The binder in this note covers a mostly helical surface on 2-oxo-4-hydroxy-4-carboxy-5-ureidoimidazoline decarboxylase from Bacillaceae, an enzyme of the pathway that breaks down uric acid. The binder is a nanobody, a single antibody domain that makes contact mainly through three loops, CDR1, CDR2 and CDR3. All structures and rankings described here were computed, and none was tested in the laboratory. Residues are numbered sequentially along each chain as shown, not by an antibody numbering scheme.

Target sequence: MYTLEEINKMDKEQFIARIGWVFEHTPWVASKAWDLFPAIHSLNQLHEVMVQVVKEASKDEQLNLIRAHPDLGGRIKMTDSSVKEQQGAGLDQLSEAEFESFLLLNKEYRQKFDFPFILAVKGHTKDTIYQEMERRMKHSIDEEFATALSQIFKISFIRLEGIVKDALEA

Starting binder sequence: QVQLQESGGGLVQAGGSLRLSCKASGITLSNLFVTWYRQAPGKERELVALINSRGTSLTVDSVKGRFTISRDNVQNTVYLEMNNLKPEDTAVYYCNAREGFSDDSYWGQGTQVTVSS

Backbone model:
Amino acid sequence: MYTLEEINKMDKEQFIARIGWVFEHTPWVASKAWDLFPAIHSLNQLHEVMVQVVKEASKDEQLNLIRAHPDLGGRIKMTDSSVKEQQGAGLDQLSEAEFESFLLLNKEYRQKFDFPFILAVKGHTKDTIYQEMERRMKHSIDEEFATALSQIFKISFIRLEGIVKDALEA
Amino acid sequence: QVQLQESGGGLVQAGGSLRLSCKASGITLSNLFVTWYRQAPGKERELVALINSRGTSLTVDSVKGRFTISRDNVQNTVYLEMNNLKPEDTAVYYCNAREGFSDDSYWGQGTQVTVSS
């Protein structure tokens, strides 16, 4: 956990290493964002500057960011009969039917868009994730590209909340 | 009454081909998720191939390039075309049909495939 004061004392390399991971394997976001700060006054400002760096990046850079995320196919698992799972949106605890349904839907998604399905899963269940994936299958490529970026922005904010003390208000 | 009937199994020599059929009565397969499983003696049932209502399909790695799943909505039938059969493909083959993301499903009684060397 870092305070805003501690973040403001970081040099560029420390900032990239300690903060930059909130954008999946994409350190140039933090690198460029560093050059824009005179001082960081809030979690929201910190995030908004990094989001703006992504928004102003080229389509190719944005696509590379999207493709840096893990594929859904590597994250889904059937429930092992010997292992108990706590309730929640666990894609690692699917029934056989659920697993098969996700497998094919992910294949369709990858065939249509040629990038991974990205969703900030906080507040979702396996049912709502499947429904959201089906809904997003109806998007054009341009619509889904924008949606994927929007989800990346949500994920990065959640990650920042996990490491910035002032955002948690203890 | 909903019934799934597998057919097309039998004895075939290694390298041969078979086409399995899963024909439904009492339900329309065109809107269903259909899966082929197989079970060899002394082994657990395993997934072989699956096809969703949109026609997107997948086969497992052990049969990839040799087996093809397809759907004929006019005949209310799903097929498994099995080529270059190997002795390890010997099993009872079952079809399973279900509505979407539901765990509720229908099973056929199975058809035996025996591949001799």

The covered surface is rich in acid. One helical stretch of the target offers E96, E98, E100 and E108, with the greasy side chains of L103 and L104 among them and K107 as a basic exception. A second helical stretch adds K126, D127 and the aromatic Y130, and S95 lies in a loop.

In the starting model, the binder's CDR1 placed F33 against the target's S101 and L104, while T35 hydrogen-bonded to E100. From the framework, Y37 hydrogen-bonded to E100 and R45 formed a salt bridge with E96. In CDR2, L50 sat against E100 and L104, N52 and T56 hydrogen-bonded to E108, R54 paired with the same glutamate, and L58 touched L104. In CDR3, R98 formed a salt bridge with E100, F101 lay across several residues including Y130, and D103 hydrogen-bonded to S95, though close to the like charge of E98.

## Step 1: N52W

The mutation N52W, in CDR2, was predicted to be strongly harmful, and the starting design remained the parent sequence. N52 had rested on the target's L104 and hydrogen-bonded to E108. With W52 the model gave no trustworthy placement of the binder, so no new contacts can be described. Tryptophan is far bulkier than asparagine, and the likely reason is that this spot had no room for it.

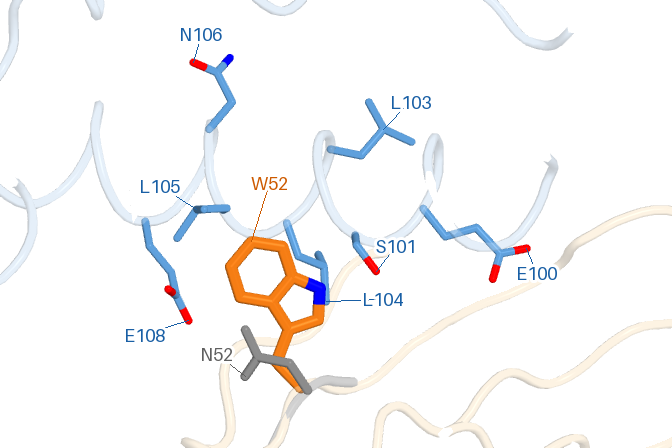
Close-up of N52W laid onto the earlier design's pose, with the old side chain in gray, the new one in orange and target residues including L104 and E108 in blue. Each close-up shows one of several predicted models, with close polar atoms joined by dashes; the text goes by what most predictions agree on, which may be fewer bonds.

## Step 2: G100P

G100P, in CDR3, ranked better than the parent sequence and was carried forward. G100 had made almost no contact, only coming near the target's S101. P100 lay against Y130, and the neighboring binder residue F101 gained a hydrogen bond from its backbone to S101. The gain probably reflects the nonpolar surface that proline offers to an aromatic residue, where glycine has no side chain at all.

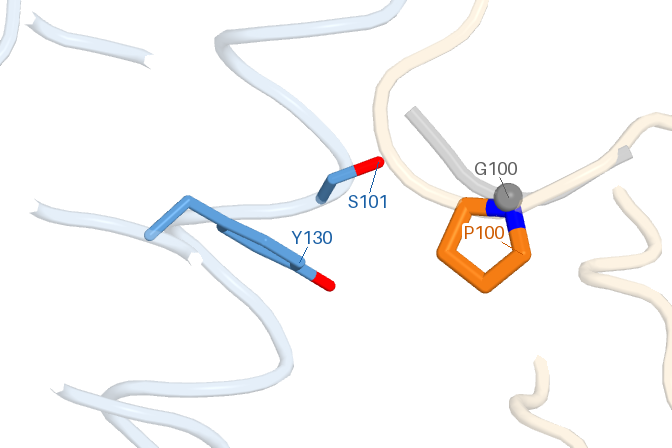
Close-up of G100P beside the target's S101 and Y130.

## Step 3: R98K

Changing R98 to lysine in CDR3 was predicted to be strongly harmful, so the parent sequence kept its arginine. R98 had formed a salt bridge with the target's E100, hydrogen bonds to S101 and to the backbone of A97, and a packing contact with A97. The model could not place the K98 variant with confidence. Lysine keeps the positive charge but has fewer hydrogen-bonding groups, which may be why it could not stand in for arginine here.

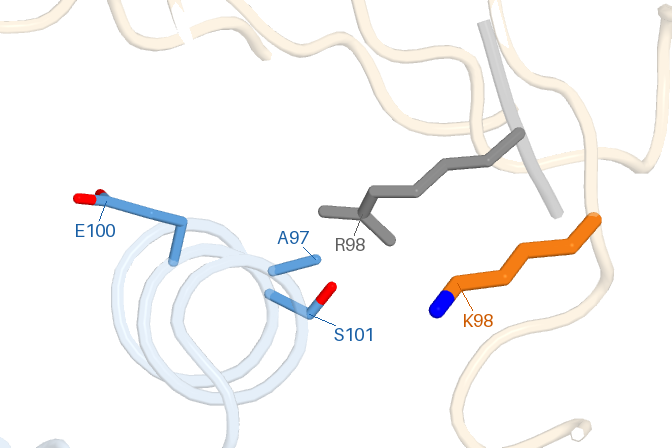
Close-up of R98K near the target's A97, E100 and S101.

## Step 4: F33I, R98D and P100D

Together, F33I in CDR1 and R98D and P100D in CDR3 ranked far worse than the parent sequence, and none was kept. Before the change, F33 touched the target's E100, S101 and L104, R98 paired with E100, and P100 lay against Y130. Afterwards no reliable arrangement emerged. R98D would have set a negative charge where a positive one had faced E100, a plausible source of trouble, but the three mutations were not separated and the blame cannot be assigned.

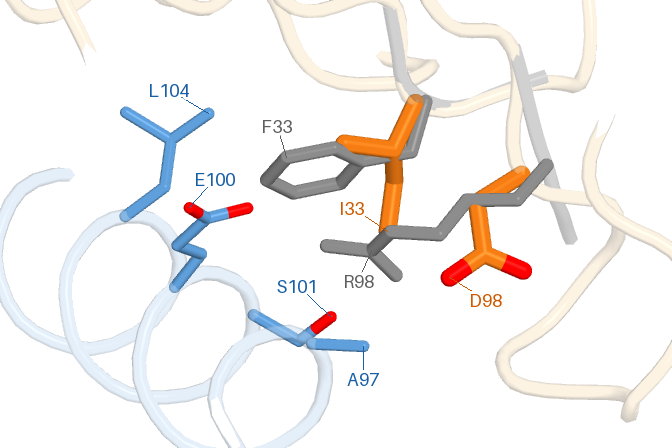
Close-up of F33I and R98D laid onto the earlier design's pose, near the target's A97, E100, S101 and L104.

## Step 5: F101M

F101M, in CDR3, was predicted to be harmless: it ranked about level with the parent sequence, which was left unchanged. F101 had touched the target's E98, F102, K126, D127 and Y130. M101 kept E98, F102 and Y130, gave up K126 and D127, and added S101, while the backbone hydrogen bond to S101 stayed in place. Methionine is also large and nonpolar, which probably explains how it covered much of the same surface.

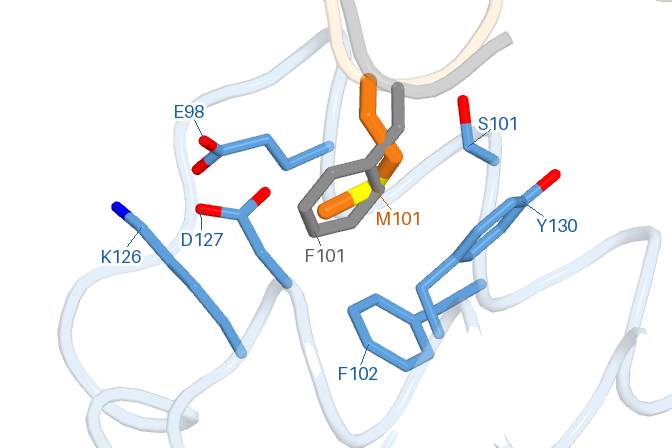
Close-up of F101M, with the target's E98, S101, F102, K126, D127 and Y130.

## Step 6: L58I, R98K and F101M

The combination of L58I in CDR2 with R98K and F101M in CDR3 ranked better than the parent sequence, and all three mutations were carried forward. I58 kept the contacts that L58 had made with the target's L103 and L104 and reached K107 as well, which T56 now also touched. K98 held the salt bridge with E100 and the contact with A97, but not arginine's hydrogen bonds. M101 made the same contacts as in the previous step, while N52 lost its touch on L104.

The credit cannot be divided. F101M alone had been harmless and R98K alone strongly harmful, so lysine was tolerated only in this company, and the contacts do not show why.

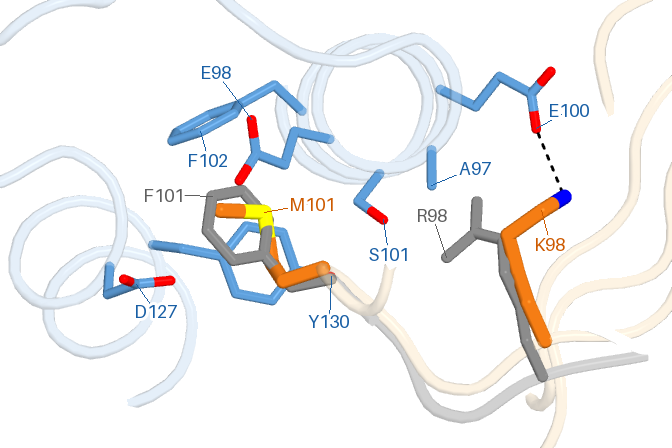
Close-up of F101M and R98K, with target residues including A97, E98, E100, S101 and Y130.

## Step 7: N52I

N52I, in CDR2, was predicted to be strongly harmful, and the parent sequence stood. At this stage N52 contributed a hydrogen bond to the target's E108. The I52 variant produced no dependable model of the complex. Isoleucine has no polar group in its side chain to replace that bond, which is the likeliest reason for the fall.

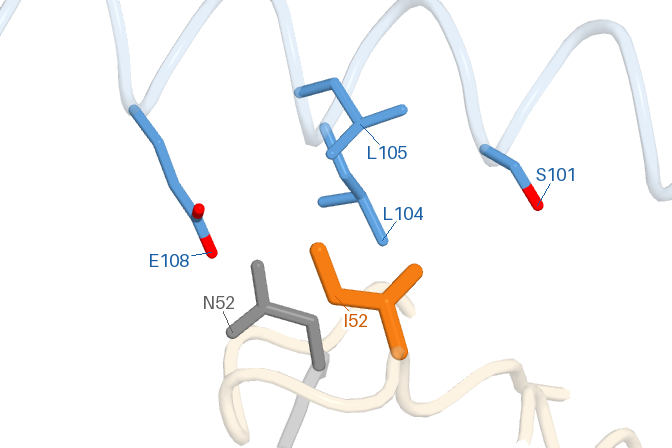
Close-up of N52I near the target's S101, L104, L105 and E108.

## Step 8: T35M

In CDR1, T35M ranked far worse than the parent sequence and was dropped. T35 had hydrogen-bonded to the target's E100. M35 stayed near that glutamate without making any real contact, and the salt bridge between the binder's R45 and the target's E96 disappeared too. The simplest inference is that methionine's nonpolar side chain could not supply the hydrogen bond that threonine had made.

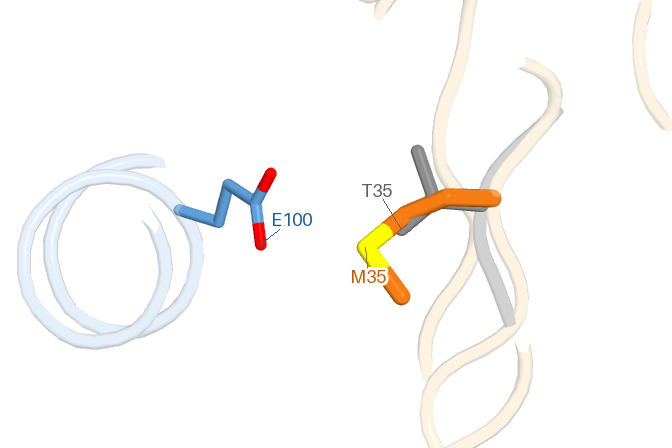
Close-up of T35M beside the target's E100.

## Step 9: T35D, L50M and K98M

T35D in CDR1, L50M in CDR2 and K98M in CDR3, made together, were predicted to be strongly harmful, and the parent sequence was retained. All three positions had met the target's E100: T35 by a hydrogen bond, L50 by packing and K98 by a salt bridge. No confident complex was obtained with the replacements. Adding an acid and removing a base near a glutamate is unfavorable for charge, which may account for the result, though the share of each mutation is unknown.

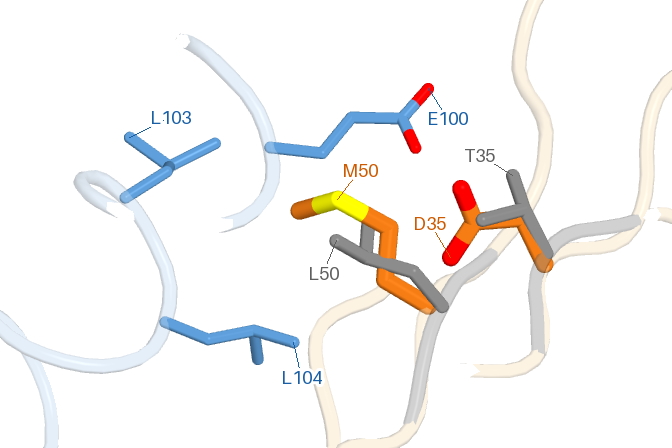
Close-up of L50M and T35D laid onto the earlier design's pose, near the target's E100, L103 and L104.

## Step 10: L50F

L50F, in CDR2, ranked far worse than the parent sequence, which therefore kept its leucine. L50 had nestled against the target's E100 and L104. For F50 the predicted placement was too uncertain to read. Phenylalanine is nonpolar like leucine but larger, so limited space is the probable cause.

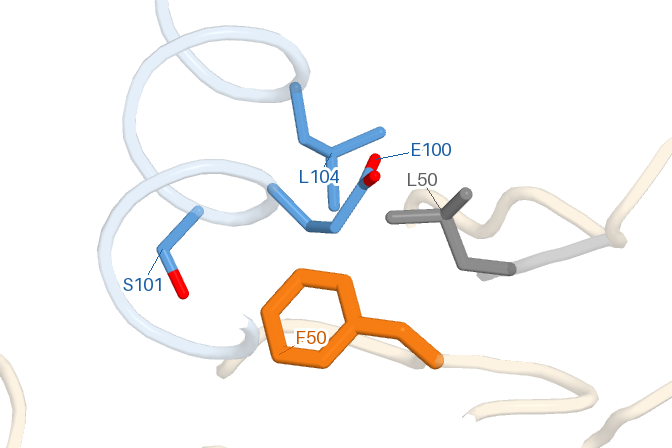
Close-up of L50F near the target's E100, S101 and L104.

## Step 11: L50F, I51L and I58L

With I51L and I58L added to L50F, all in CDR2, the design again ranked far worse than the parent sequence, and nothing was carried forward. I51 had only come near the target's L104, whereas I58 had covered L103, L104 and K107. Once more the model failed to commit to a pose. L50F had been just as damaging alone, so this step says little about the other two mutations, except that they did not rescue it.

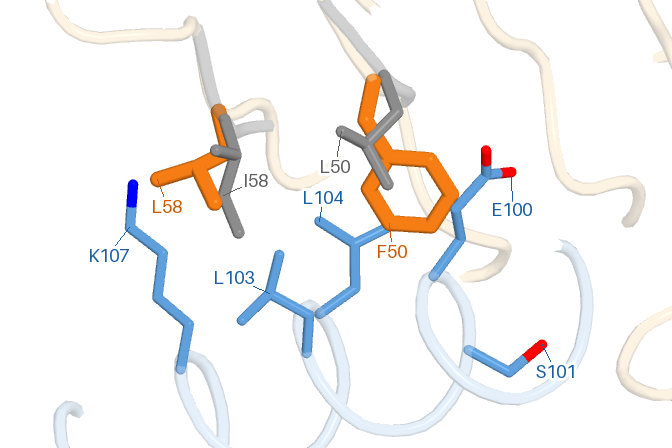
Close-up of I58L and L50F laid onto the earlier design's pose, near target residues including E100, L103, L104 and K107.

## Step 12: L50W

L50W, in CDR2, was predicted to be strongly harmful, leaving the parent sequence as it was. The side chain replaced was the same leucine, in contact with the target's E100 and L104, and the complex with W50 could not be modelled convincingly. Tryptophan is larger still than phenylalanine, so crowding is again the likely explanation.

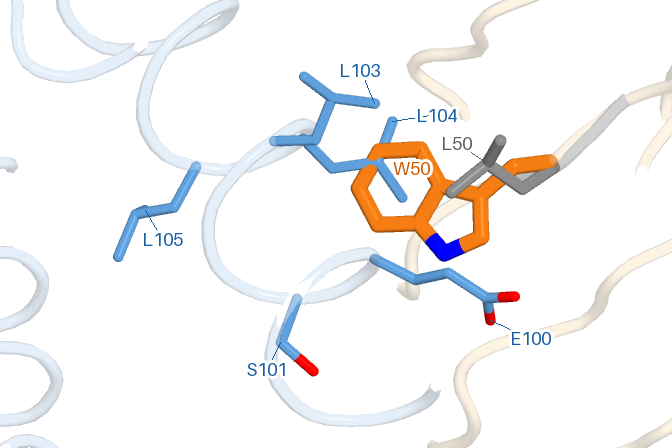
Close-up of L50W laid onto the earlier design's pose, near target residues including E100, L103 and L104.

## Step 13: M101F

M101F, which restored the original CDR3 residue, ranked worse than the parent sequence, so methionine stayed. F101 kept every contact M101 had made with the target, namely E98, S101, F102 and Y130 along with the backbone hydrogen bond to S101, and added D127. The binder's P100, however, lost its contact with Y130. That loss may explain the lower rank, perhaps because the bulkier aromatic ring disturbed its neighbor.

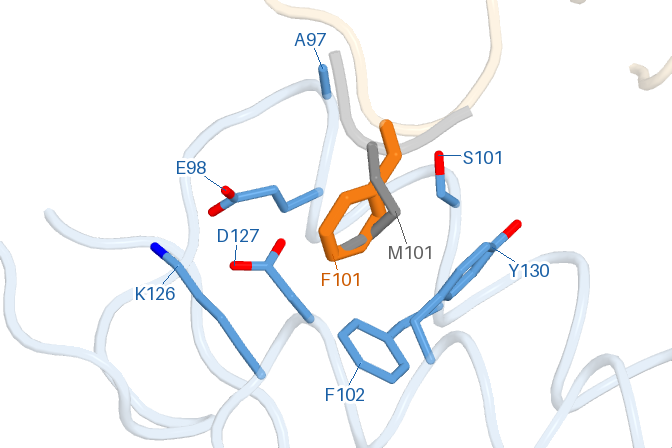
Close-up of M101F, with target residues including E98, S101, F102, D127 and Y130.

## Step 14: M101V

At the same CDR3 position, M101V was predicted to be strongly harmful and was not kept. M101 had spread over the target's E98, S101, F102 and Y130. With V101 no pose could be trusted. Valine is nonpolar but much smaller than methionine or phenylalanine, and probably could not cover the same area.

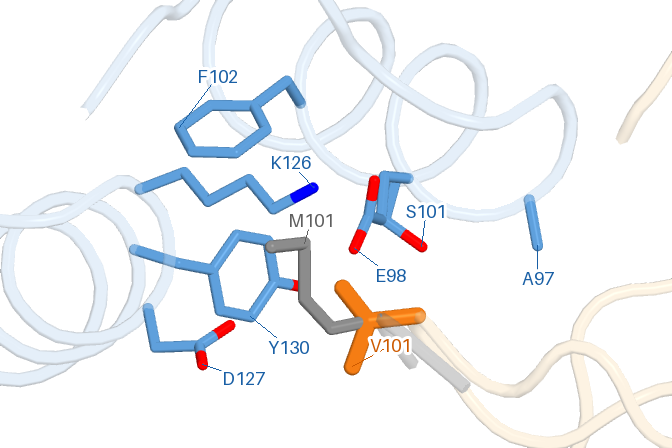
Close-up of M101V, with target residues including E98, S101, F102 and Y130.

## Step 15: F33I

F33I, in CDR1, was predicted to be helpful, and isoleucine entered the parent sequence. I33 touched the target's S101 and L104, just as F33 had. Elsewhere in the binder, L47 gained a contact with E100 and N52 regained its contact with L104, while T56 lost its hydrogen bond to E108. A smaller nonpolar side chain evidently sufficed here, and the gain may have come from the better fit of its neighbors. The same mutation had been part of the failed combination in step 4, which now looks more likely to have been spoiled by its partners.

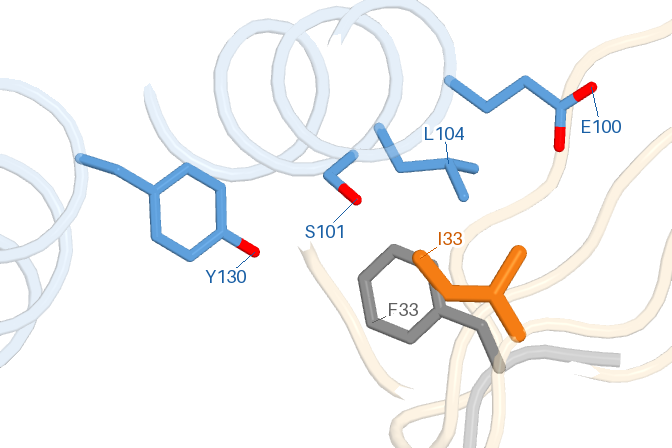
Close-up of F33I near the target's E100, S101, L104 and Y130.

## Step 16: L50E

L50E, in CDR2, ranked far worse than the parent sequence, and leucine was retained. L50 still lay against the target's E100 and L104, and the E50 variant gave no usable pose. Glutamate is close to leucine in size but negatively charged, so repulsion from E100 is the probable reason.

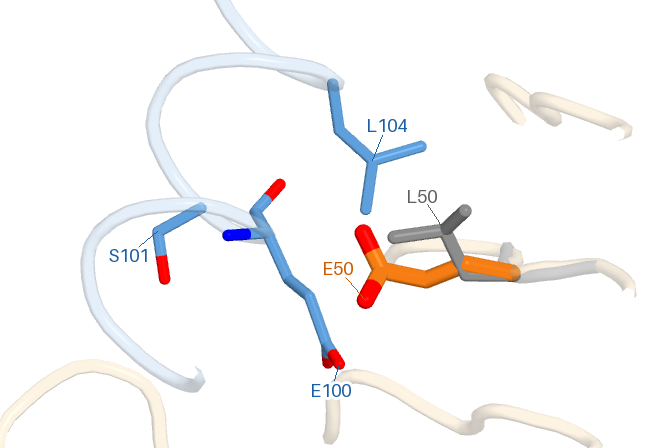
Close-up of L50E laid onto the earlier design's pose, near the target's E100, S101 and L104.

## Step 17: I58N

I58N, in CDR2, was predicted to be harmful, though less severely than many of the earlier mutations, and it was not kept. I58 had covered the target's L103, L104 and K107. N58 instead hydrogen-bonded to E100, and the whole binder shifted. L47 moved onto E96 and A97, and R54 paired with E134, but I33 lost S101 and L104, and T35 lost its hydrogen bond to E100. Exchanging a nonpolar side chain for a polar one beside two leucines probably cost more than the new bond returned.

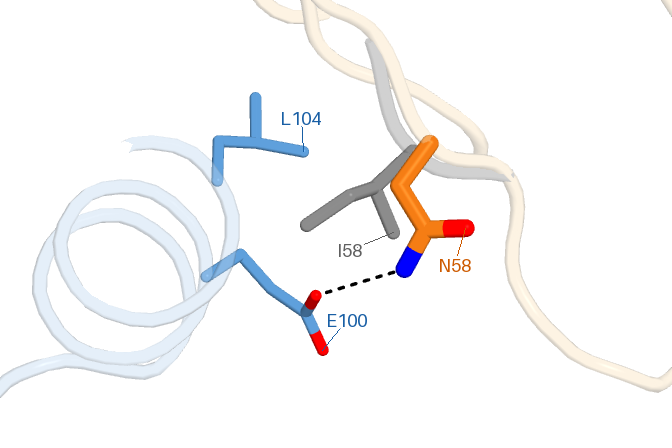
Close-up of I58N, with the old binder laid onto the new pose, near the target's E100 and L104.

## The final design

The parent sequence after step 15 remained the best, and it ranked far better than the starting design. It carried F33I, L58I, R98K, G100P and F101M, and its interface was modelled with confidence.

Final binder sequence: QVQLQESGGGLVQAGGSLRLSCKASGITLSNLIVTWYRQAPGKERELVALINSRGTSITVDSVKGRFTISRDNVQNTVYLEMNNLKPEDTAVYYCNAKEPMSDDSYWGQGTQVTVSS

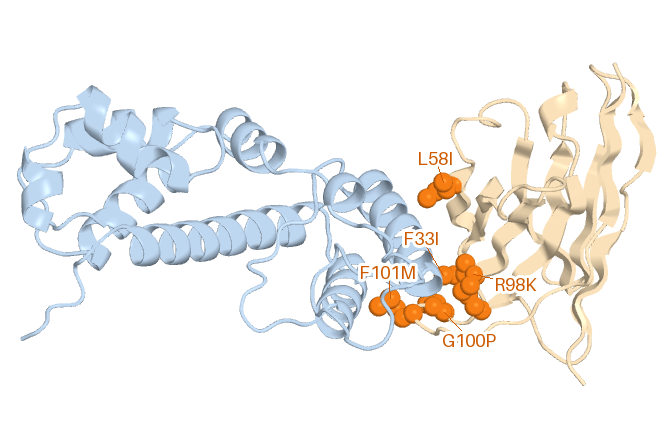
The whole final complex, with the target in pale blue, the binder in pale orange and the side chains that differ from the start as orange spheres.

## What this surface favors in a binder

The predictions favor a compact nonpolar center flanked by polar and basic groups. At position 50, against the target's E100 and L104, they favor leucine: larger aromatic residues and an acid all failed there on their own. Position 33 can be smaller than phenylalanine, and isoleucine ranked better. Position 58 also favors a nonpolar side chain over L103 and L104, since asparagine ranked worse, but isoleucine's advantage over leucine was never isolated.

The target's glutamates call for hydrogen-bonding or positively charged partners. Threonine at 35 suits E100 and asparagine at 52 suits E108, and neither gave way to a nonpolar replacement. A basic residue at 98 faces E100, but the choice between arginine and lysine depended on the rest of the sequence. R45 and R54 pair with E96 and E108 in the final model. They were never mutated, so their importance is inferred from contacts alone.

Near Y130, the predictions favor proline at 100 over glycine, and a long nonpolar side chain at 101, where methionine matched or outranked phenylalanine and valine failed. What they advise against is bulk at 50 or 52, acid beside E100, and the loss of hydrogen-bonding groups at 35 or 52.